# Design review: a minibinder against a Marinilabiliaceae acetyltransferase

Target, an acetyltransferase (GNAT) domain-containing protein from Marinilabiliaceae, possibly a single domain of it: MKITYVKNKDIDRDRYDHCLKKSFNANVFAYSWYLDTVCEDWDLLIEGKYETLCPLPIKKWMGLTLVKQPPLVPYLGVYSTKHLTPEKVSLFLKAIPYNNIKLTLNHFNQLNTSFRKTTKKIAALDLIASYEKILDRYTPKGKKLLSQNDGTFVMRSIRSDEYISFLRQIQGRKITYYTQLSRIMNFALRYKSAGIYSVYSPRNELIGAIFLIKTNNRLYVIDCIENEEGKKRFAIFRAVNHILQTNCESNLTLEIPFNCASLTPLISFDFHQCLNFKKSVLW

Starting binder, 93 residues: SQIEELIKYFEELIELAAQLAEAVMKNGFSKEEFIYRMMVALAMGMDEDDLDDDEDDEDDAKYFKNPEIKELYLRFRKTFKKFMKLYYKILNQ

A model of the two together, with the target as the first chain:
Amino acid sequence: MKITYVKNKDIDRDRYDHCLKKSFNANVFAYSWYLDTVCEDWDLLIEGKYETLCPLPIKKWMGLTLVKQPPLVPYLGVYSTKHLTPEKVSLFLKAIPYNNIKLTLNHFNQLNTSFRKTTKKIAALDLIASYEKILDRYTPKGKKLLSQNDGTFVMRSIRSDEYISFLRQIQGRKITYYTQLSRIMNFALRYKSAGIYSVYSPRNELIGAIFLIKTNNRLYVIDCIENEEGKKRFAIFRAVNHILQTNCESNLTLEIPFNCASLTPLISFDFHQCLNFKKSVLW
Amino acid sequence: SQIEELIKYFEELIELAAQLAEAVMKNGFSKEEFIYRMMVALAMGMDEDDLDDDEDDEDDAKYFKNPEIKELYLRFRKTFKKFMKLYYKILNQ
Repeated sequence: MKITYVKNKDIDRDRYDHCLKKSFNANVFAYSWYLDTVCEDWDLLIEGKYETLCPLPIKKWMGLTLVKQPPLVPYLGVYSTKHLTPEKVSLFLKAIPYNNIKLTLNHFNQLNTSFRKTTKKIAALDLIASYEKILDRYTPKGKKLLSQNDGTFVMRSIRSDEYISFLRQIQGRKITYYTQLSRIMNFALRYKSAGIYSVYSPRNELIGAIFLIKTNNRLYVIDCIENEEGKKRFAIFRAVNHILQTNCESNLTLEIPFNCASLTPLISFDFHQCLNFKKSVLW
Repeated sequence: SQIEELIKYFEELIELAAQLAEAVMKNGFSKEEFIYRMMVALAMGMDEDDLDDDEDDEDDAKYFKNPEIKELYLRFRKTFKKFMKLYYKILNQ
């Protein structure tokens, strides 16, 4: 097996994305358009003619070069049209030509026992069942909240600029985060299957919102936000419930790769275990 | 005030960095190597999603061999996270 390093300028993006789309473990975060948006730079490890892919997000800071995922990329790793053994994934990671690495791998990537192992849990829920069967996943508290009609309602009524404005009012982030999220939203809403769900109080005040991208039979919650009234009224839960209700009985999996702490007391998600891989010289 | 609190964290970071530098150099590292490793630690931990990841700090702690360096590094990381969280909060007001 020969692993080749490909500099960003030499990546055949059409071949890369074509092979990624056919990979059994493809996700939205690994597509070239996504990485081009959120990474300062990225390079690639490949096997053969793009049969196995390992994108490498590059961070350069004050003369240092690191392989590190930016905030809008919750996991990456090794992708293939064929089966991935722990040995093969490990060989790709060993082929990374940098000393400072911090990666979270997609949950299909396993490693030989010799690597450091911590995990990140990613919430997921299959939507193939009827909504009534999906309700079996709700906790008693979640079911009680569904029975309570407080006048909160969910719509698809806001644009990306309105989402970003709302987010900035509530959450402190680097300016680059807002710029990158805005670019992802604009690209995905125009060229991909994506949407923004908005949540309103009974007085028609915006109290929460969720941004989704649909690709490879998955719905990805890329970002979500709620203000203090939204927390009191469980705005994100109500938006997720609406999404489940409107997308049930389909070959889709909902994935919430970012913070879902407000939801876990209400919905019993499956959790995918994503291995963390870190290489650094400490004292 | 928020500015006064930010300055307090910054002063604490300077003091911890000085103590850490002394401990690291007593254990055979050069000044250049200390600066390099400190810059790597900052680069790996300065993003918003890094500031709430205490599991990563505890995982690193398992691999420190020198207890003085370990203690100073962990205190530095805790203060750095507080400083960066406050800094981001101020920037978005």

The target site combined hydrophobic side chains (Trp61, Met62, Leu64, Leu66), basic ones (Lys59, Lys68, Lys102, Arg116, Arg173, Lys174, Lys278) and the C-terminal stretch from Ser280 to Trp283. The binder met it with its second helix, the acidic segment that followed, and residues from its other helices. All structures and outcomes here were computed, and none was tested by experiment.

Each mutant was compared with the parent, the best design up to that point.

## 1. Y36R

Binder Tyr36, in helix 2, lay against target Leu64 and hydrogen-bonded to Asn100. The predicted verdict was strongly destabilizing for binding. Arg36 found no lasting partner, and binder Val24, Phe29 and Phe34 lost target Trp283. A flexible, charged chain was probably a poor substitute for a ring offering both a nonpolar face and a hydroxyl.

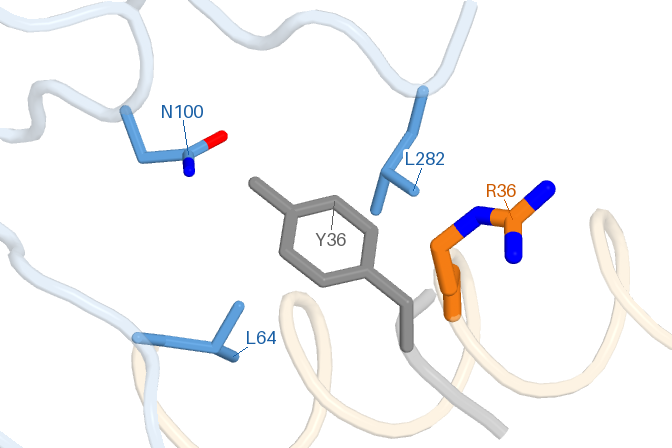
Y36R beside target Leu64, Asn100 and Leu282, with the old side chain in gray, the new one in orange and target residues in blue. Each close-up shows one of several predicted models, with close polar atoms joined by dashes; only those that persist from model to model count as bonds in the text.

## 2. M44A

Binder Met44, also in helix 2, nestled against target Leu66, Asn100 and Ile101, while its backbone hydrogen-bonded to Lys102. The predicted advantage went to the parent by a wide margin. Ala44 only grazed target Leu66 and Lys68, and binder Asp59 lost target Arg116 and Thr118. A methyl group seemed too short to fill the space.

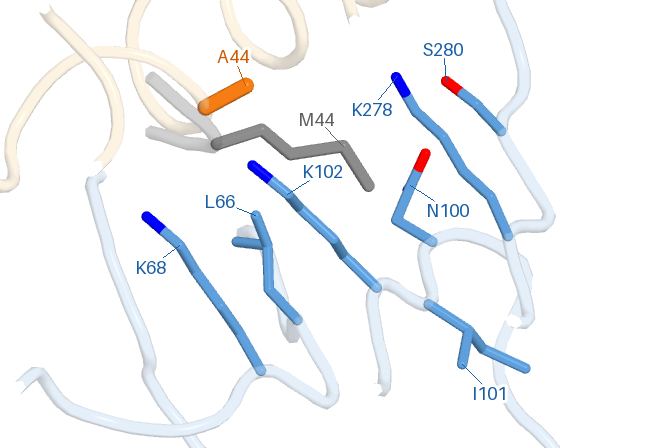
M44A with target Leu66, Lys68, Asn100, Ile101 and Lys102.

## 3. Y73F

Binder Tyr73, in helix 5, rested on target Trp283. After the replacement, the binder was predicted to hold the target more loosely than the parent did. Phe73 merely brushed Trp283, and binder Asp60 lost its salt bridge to target Arg116. The hydroxyl may have helped position the ring, although it had shown no hydrogen bond to the target.

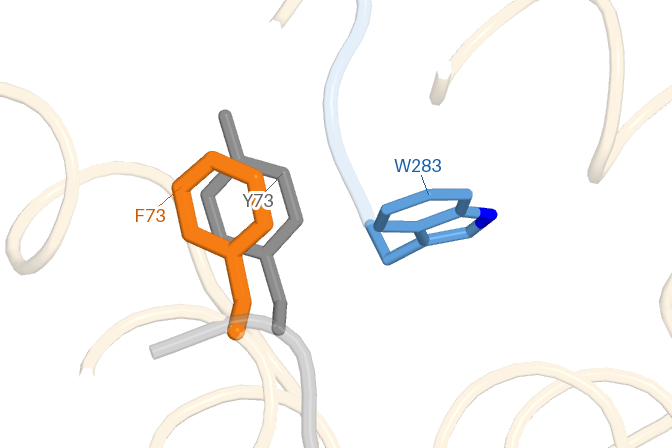
Y73F with target Trp283.

## 4. E48D

Binder Glu48, in helix 3, touched target Arg173 and Lys174 and hydrogen-bonded to the Lys174 backbone. Predicted engagement of the target intensified, and this mutant became the parent. Asp48 retained only the Arg173 contact in this model, so the contacts did not explain the gain. The shorter side chain may have held its negative charge beside this basic loop with less flexibility.

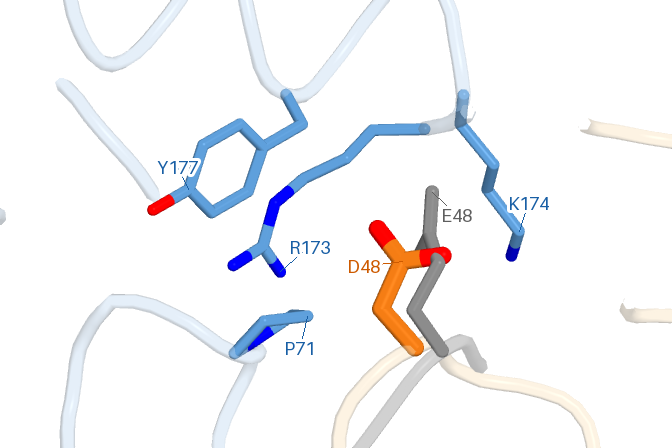
E48D with target Pro71, Arg173, Lys174 and Tyr177.

## 5. M44K

In the new parent, binder Met44 lay against target Leu66, Asn100, Ile101 and Lys102, keeping its backbone hydrogen bond. Lysine was computed to destabilize binding. It made only glancing contact with target Leu66, Lys68, Ser280 and Leu282. Its length may explain why it cost less than alanine had, but its charge was probably unwelcome among the target's lysines.

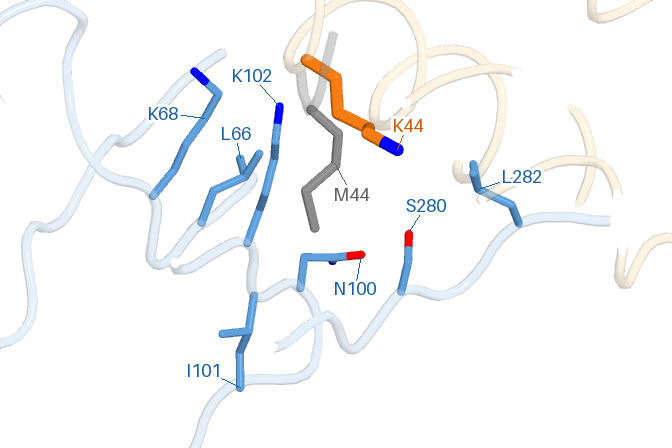
M44K with target Leu66, Lys68, Asn100, Ile101, Lys102, Ser280 and Leu282.

## 6. A43S

Binder Ala43, in helix 2, sat against target Trp61 and Leu66, with a backbone hydrogen bond to Lys59. The parent had the advantage in predicted binding. Ser43 kept all of these contacts, leaving the loss without a visible cause. Burying a hydroxyl against nonpolar side chains, or serine's weaker preference for helices, could have been responsible.

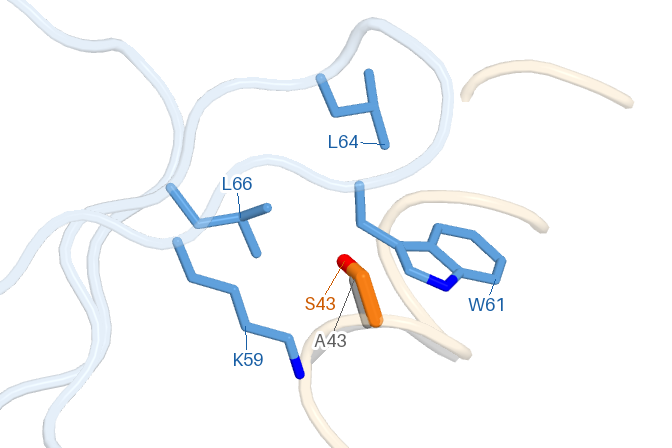
A43S with target Lys59, Trp61, Leu64 and Leu66.

## 7. M46K

Binder Met46, late in helix 2, leaned on target Trp61. The mutant was expected to hold the target far more loosely than the parent. Lys46 left Trp61 and ended up near target Lys59, which lost its hydrogen bond to the backbone of binder Ala43. Trading a hydrophobic contact for repulsion between like charges was the likely cause.

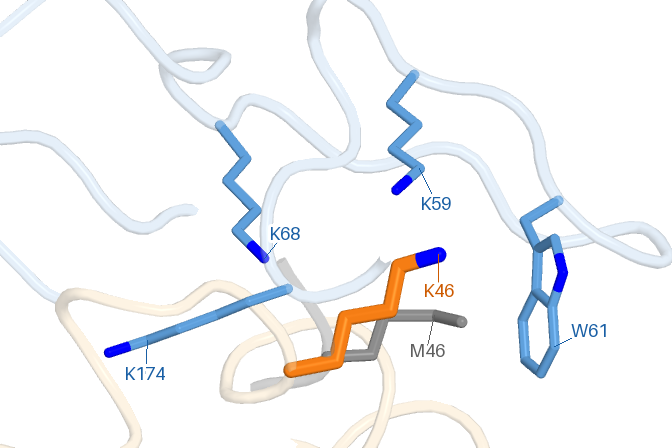
M46K with target Lys59, Trp61, Lys68 and Lys174.

## 8. Y73L

This replacement put an aliphatic side chain where binder Tyr73 met target Trp283. Modelled engagement waned sharply. Leu73 still touched Trp283, but the binder shifted: its Val24, Phe29 and Phe34 lost that tryptophan, and its helix 2 picked up target Leu282. Together with the milder loss from phenylalanine, this suggested that both the ring and the hydroxyl helped shape the pocket around Trp283.

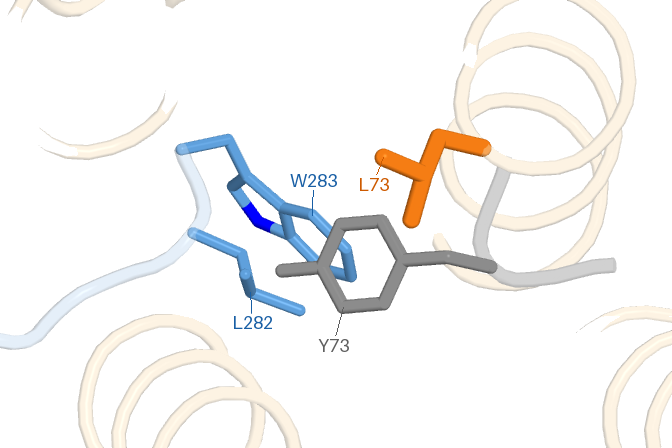
Y73L with target Leu282 and Trp283.

## 9. Y63W

Binder Tyr63, in helix 4, lay alongside target Arg116. Tryptophan was predicted to be strongly destabilizing for binding. Trp63 had no consistent contact with the target, and the binder moved, again separating its Val24, Phe29 and Phe34 from target Trp283. The larger, rigid ring system perhaps did not fit in the original orientation.

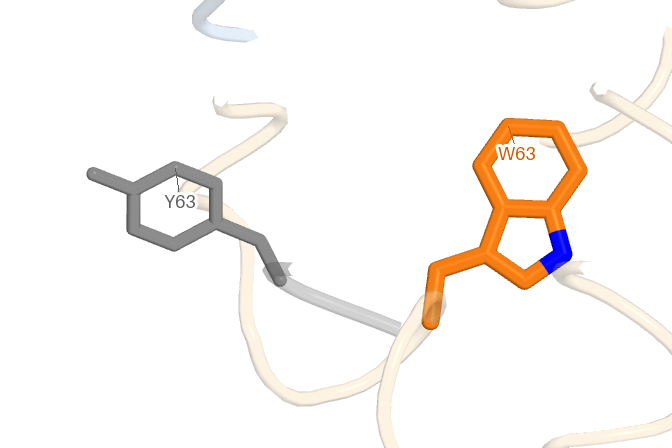
Y63W, with the parent superimposed on the mutant's pose and no target residue near enough to draw.

## 10. M44I

Here a β-branched side chain replaced binder Met44, the partner of target Leu66, Asn100, Ile101 and Lys102. The computed comparison favored the parent. Ile44 only skimmed target Leu66, Lys68, Lys102 and Ser280. Like alanine and lysine, it missed Asn100 and Ile101, suggesting that the position needed methionine's combination of reach, flexibility and neutrality.

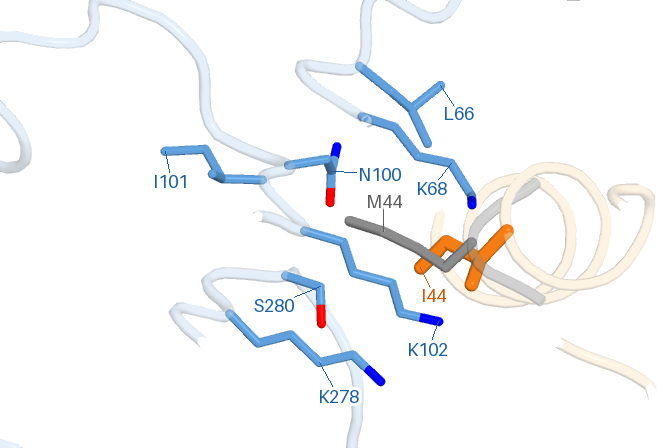
M44I with target Leu66, Lys68, Asn100, Ile101, Lys102 and Ser280.

## 11. K89Y

Binder Lys89, in helix 5, made only slight contact with target Gly172. The mutant was predicted to hold the target about as tightly as the parent, and was not carried forward. Tyr89 brushed target Ile170 and Gly172. The position was apparently too peripheral for either a charge or a ring to matter much.

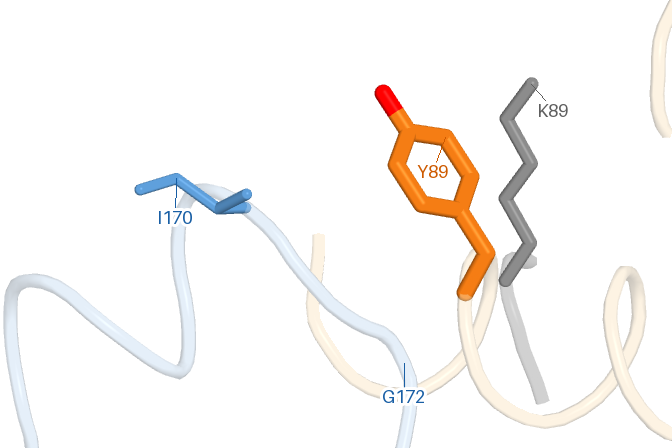
K89Y with target Ile170 and Gly172.

## 12. R37F

Binder Arg37, in helix 2, lay against target Val281 and Trp283 and hydrogen-bonded to the Leu282 backbone. Engagement of the target waned in the prediction. Phe37 touched Leu282 and Trp283 but lost the hydrogen bond, and binder Met38 came away from Trp283. Arginine probably suited this spot because it could both cover nonpolar surface and satisfy an exposed backbone carbonyl.

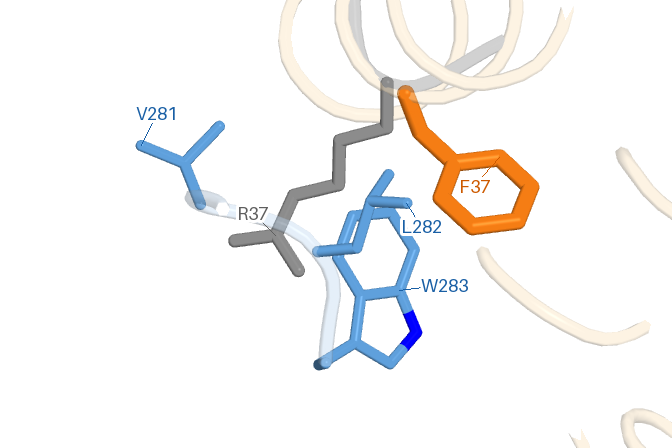
R37F with target Val281, Leu282 and Trp283.

## 13. M39V

Binder Met39, in helix 2, touched target Met62. The modelled effect on binding was strongly destabilizing. Yet Val39 contacted target Trp61 and Leu64 as well as Met62, so the contacts did not account for the result. Valine's branching may have strained the helix or made a poorer fit to this surface.

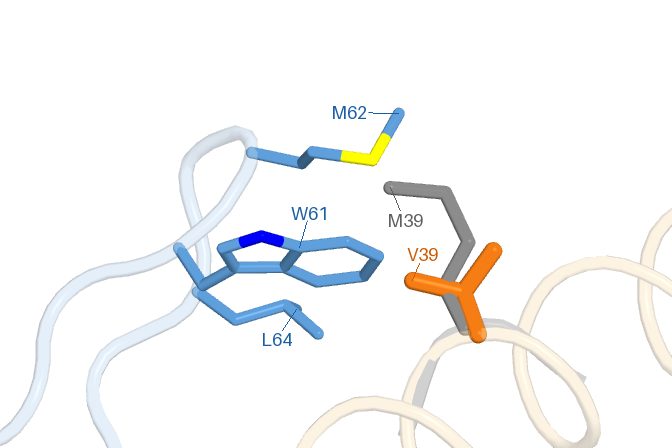
M39V with target Trp61, Met62 and Leu64.

## 14. Y63R

Arginine replaced binder Tyr63, the neighbor of target Arg116. The predicted advantage went to the mutant, making E48D + Y63R the parent. Arg63 hydrogen-bonded to the backbone and side chain of target Ser280 and lay against Leu282. Target Arg116 gained a hydrogen bond to the backbone of binder Asp59 but lost its salt bridge with binder Asp60. A long, flexible hydrogen-bond donor evidently could reach partners that neither aromatic residue had, which likely explained the gain.

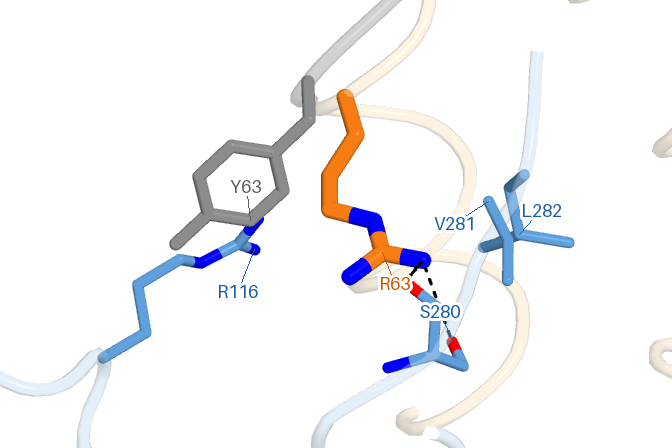
Y63R with target Arg116, Ser280, Val281 and Leu282.

## 15. D47T

Binder Asp47, in the loop after helix 2, formed salt bridges with target Lys59 and Lys68 and touched Pro71. The mutant was predicted to grip the target much more loosely than the parent. It could not be placed on the target with confidence, so its contacts were unknown. Removing a carboxylate that paired with those lysines was the probable cause.

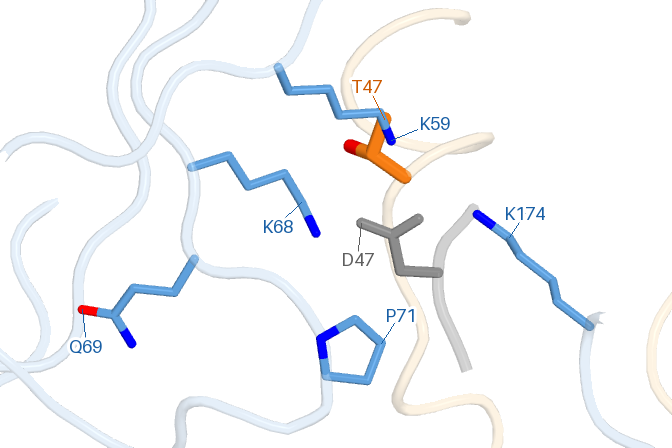
D47T, with the mutant superimposed on the parent's pose beside target Lys59, Lys68, Gln69, Pro71 and Lys174.

## 16. R63E

This replacement reversed the charge of binder Arg63, which hydrogen-bonded to target Ser280 and touched Leu282. Computed engagement waned. Glu63 only grazed target Arg116 and Trp283, and the backbone of binder Asp59 lost its bond to Arg116. Despite that nearby positive charge, the position seemed to prefer a donor for Ser280, a role glutamate could not fill.

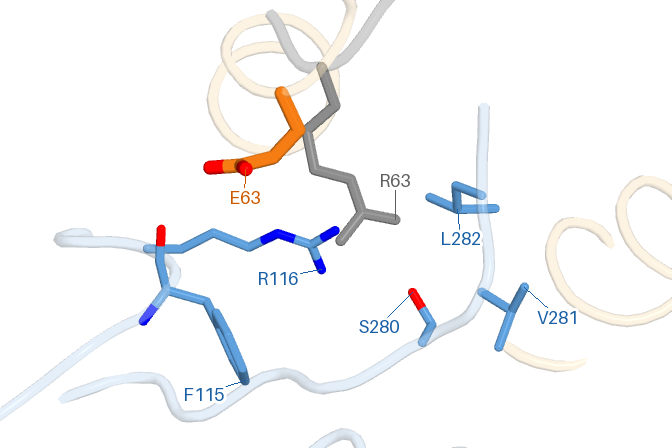
R63E with target Arg116, Ser280, Val281 and Leu282.

## 17. Y88F

Binder Tyr88, in helix 5, lay along target Gly172, Arg173 and Lys174. The predicted verdict was neutral for binding, and the parent was retained. Phe88 preserved the same contacts, suggesting that the hydroxyl added little here, unlike that of binder Tyr73.

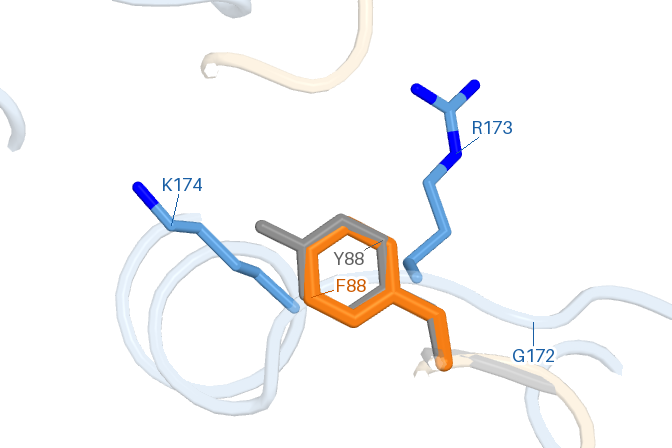
Y88F with target Gly172, Arg173 and Lys174.

## The best design

The best design was E48D + Y63R, predicted to bind far better than the starting binder and with a confidently modelled interface. In its final model, binder Asp48 touched target Pro71 and Arg173 and also hydrogen-bonded to the Lys174 backbone.

Final sequence: SQIEELIKYFEELIELAAQLAEAVMKNGFSKEEFIYRMMVALAMGMDDDDLDDDEDDEDDAKRFKNPEIKELYLRFRKTFKKFMKLYYKILNQ

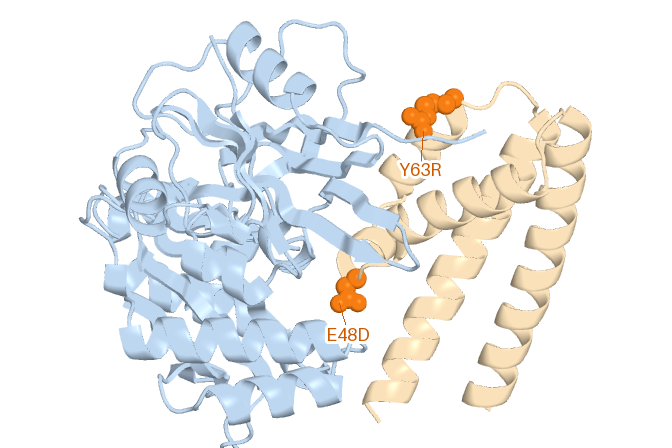
The whole final complex, with the target in pale blue, the binder in pale orange and side chains that differ from the start as orange spheres.

## What the predictions favored for this target

The predictions favored a hydrophobic face on binder helix 2, fitted closely to target Trp61, Met62, Leu64, Leu66 and Ile101. That meant methionine at binder positions 39, 44 and 46, alanine at 43, and tyrosine at 36, which also bonded to target Asn100.

At the target's C-terminus, they favored enclosing Trp283 with binder Tyr73 and its nonpolar neighbors, including Val24, Phe29 and Phe34. Arginines at binder positions 37 and 63 supplied hydrogen bonds to the target's Leu282 backbone and Ser280, respectively.

Against the target's basic residues, they favored aspartate at binder positions 47 and 48. Binder Asp50, Asp56, Asp59 and Asp60 also formed salt bridges, though their importance went untested. Binder position 88 accepted tyrosine or phenylalanine, and 89 accepted lysine or tyrosine.

The changes to avoid, by these predictions, were positive charge at binder positions 36, 44 and 46, shorter or branched substitutes for Met39 and Met44, serine at 43, phenylalanine at 37, tryptophan or glutamate at 63, trimming Tyr73, and removing the charge of Asp47.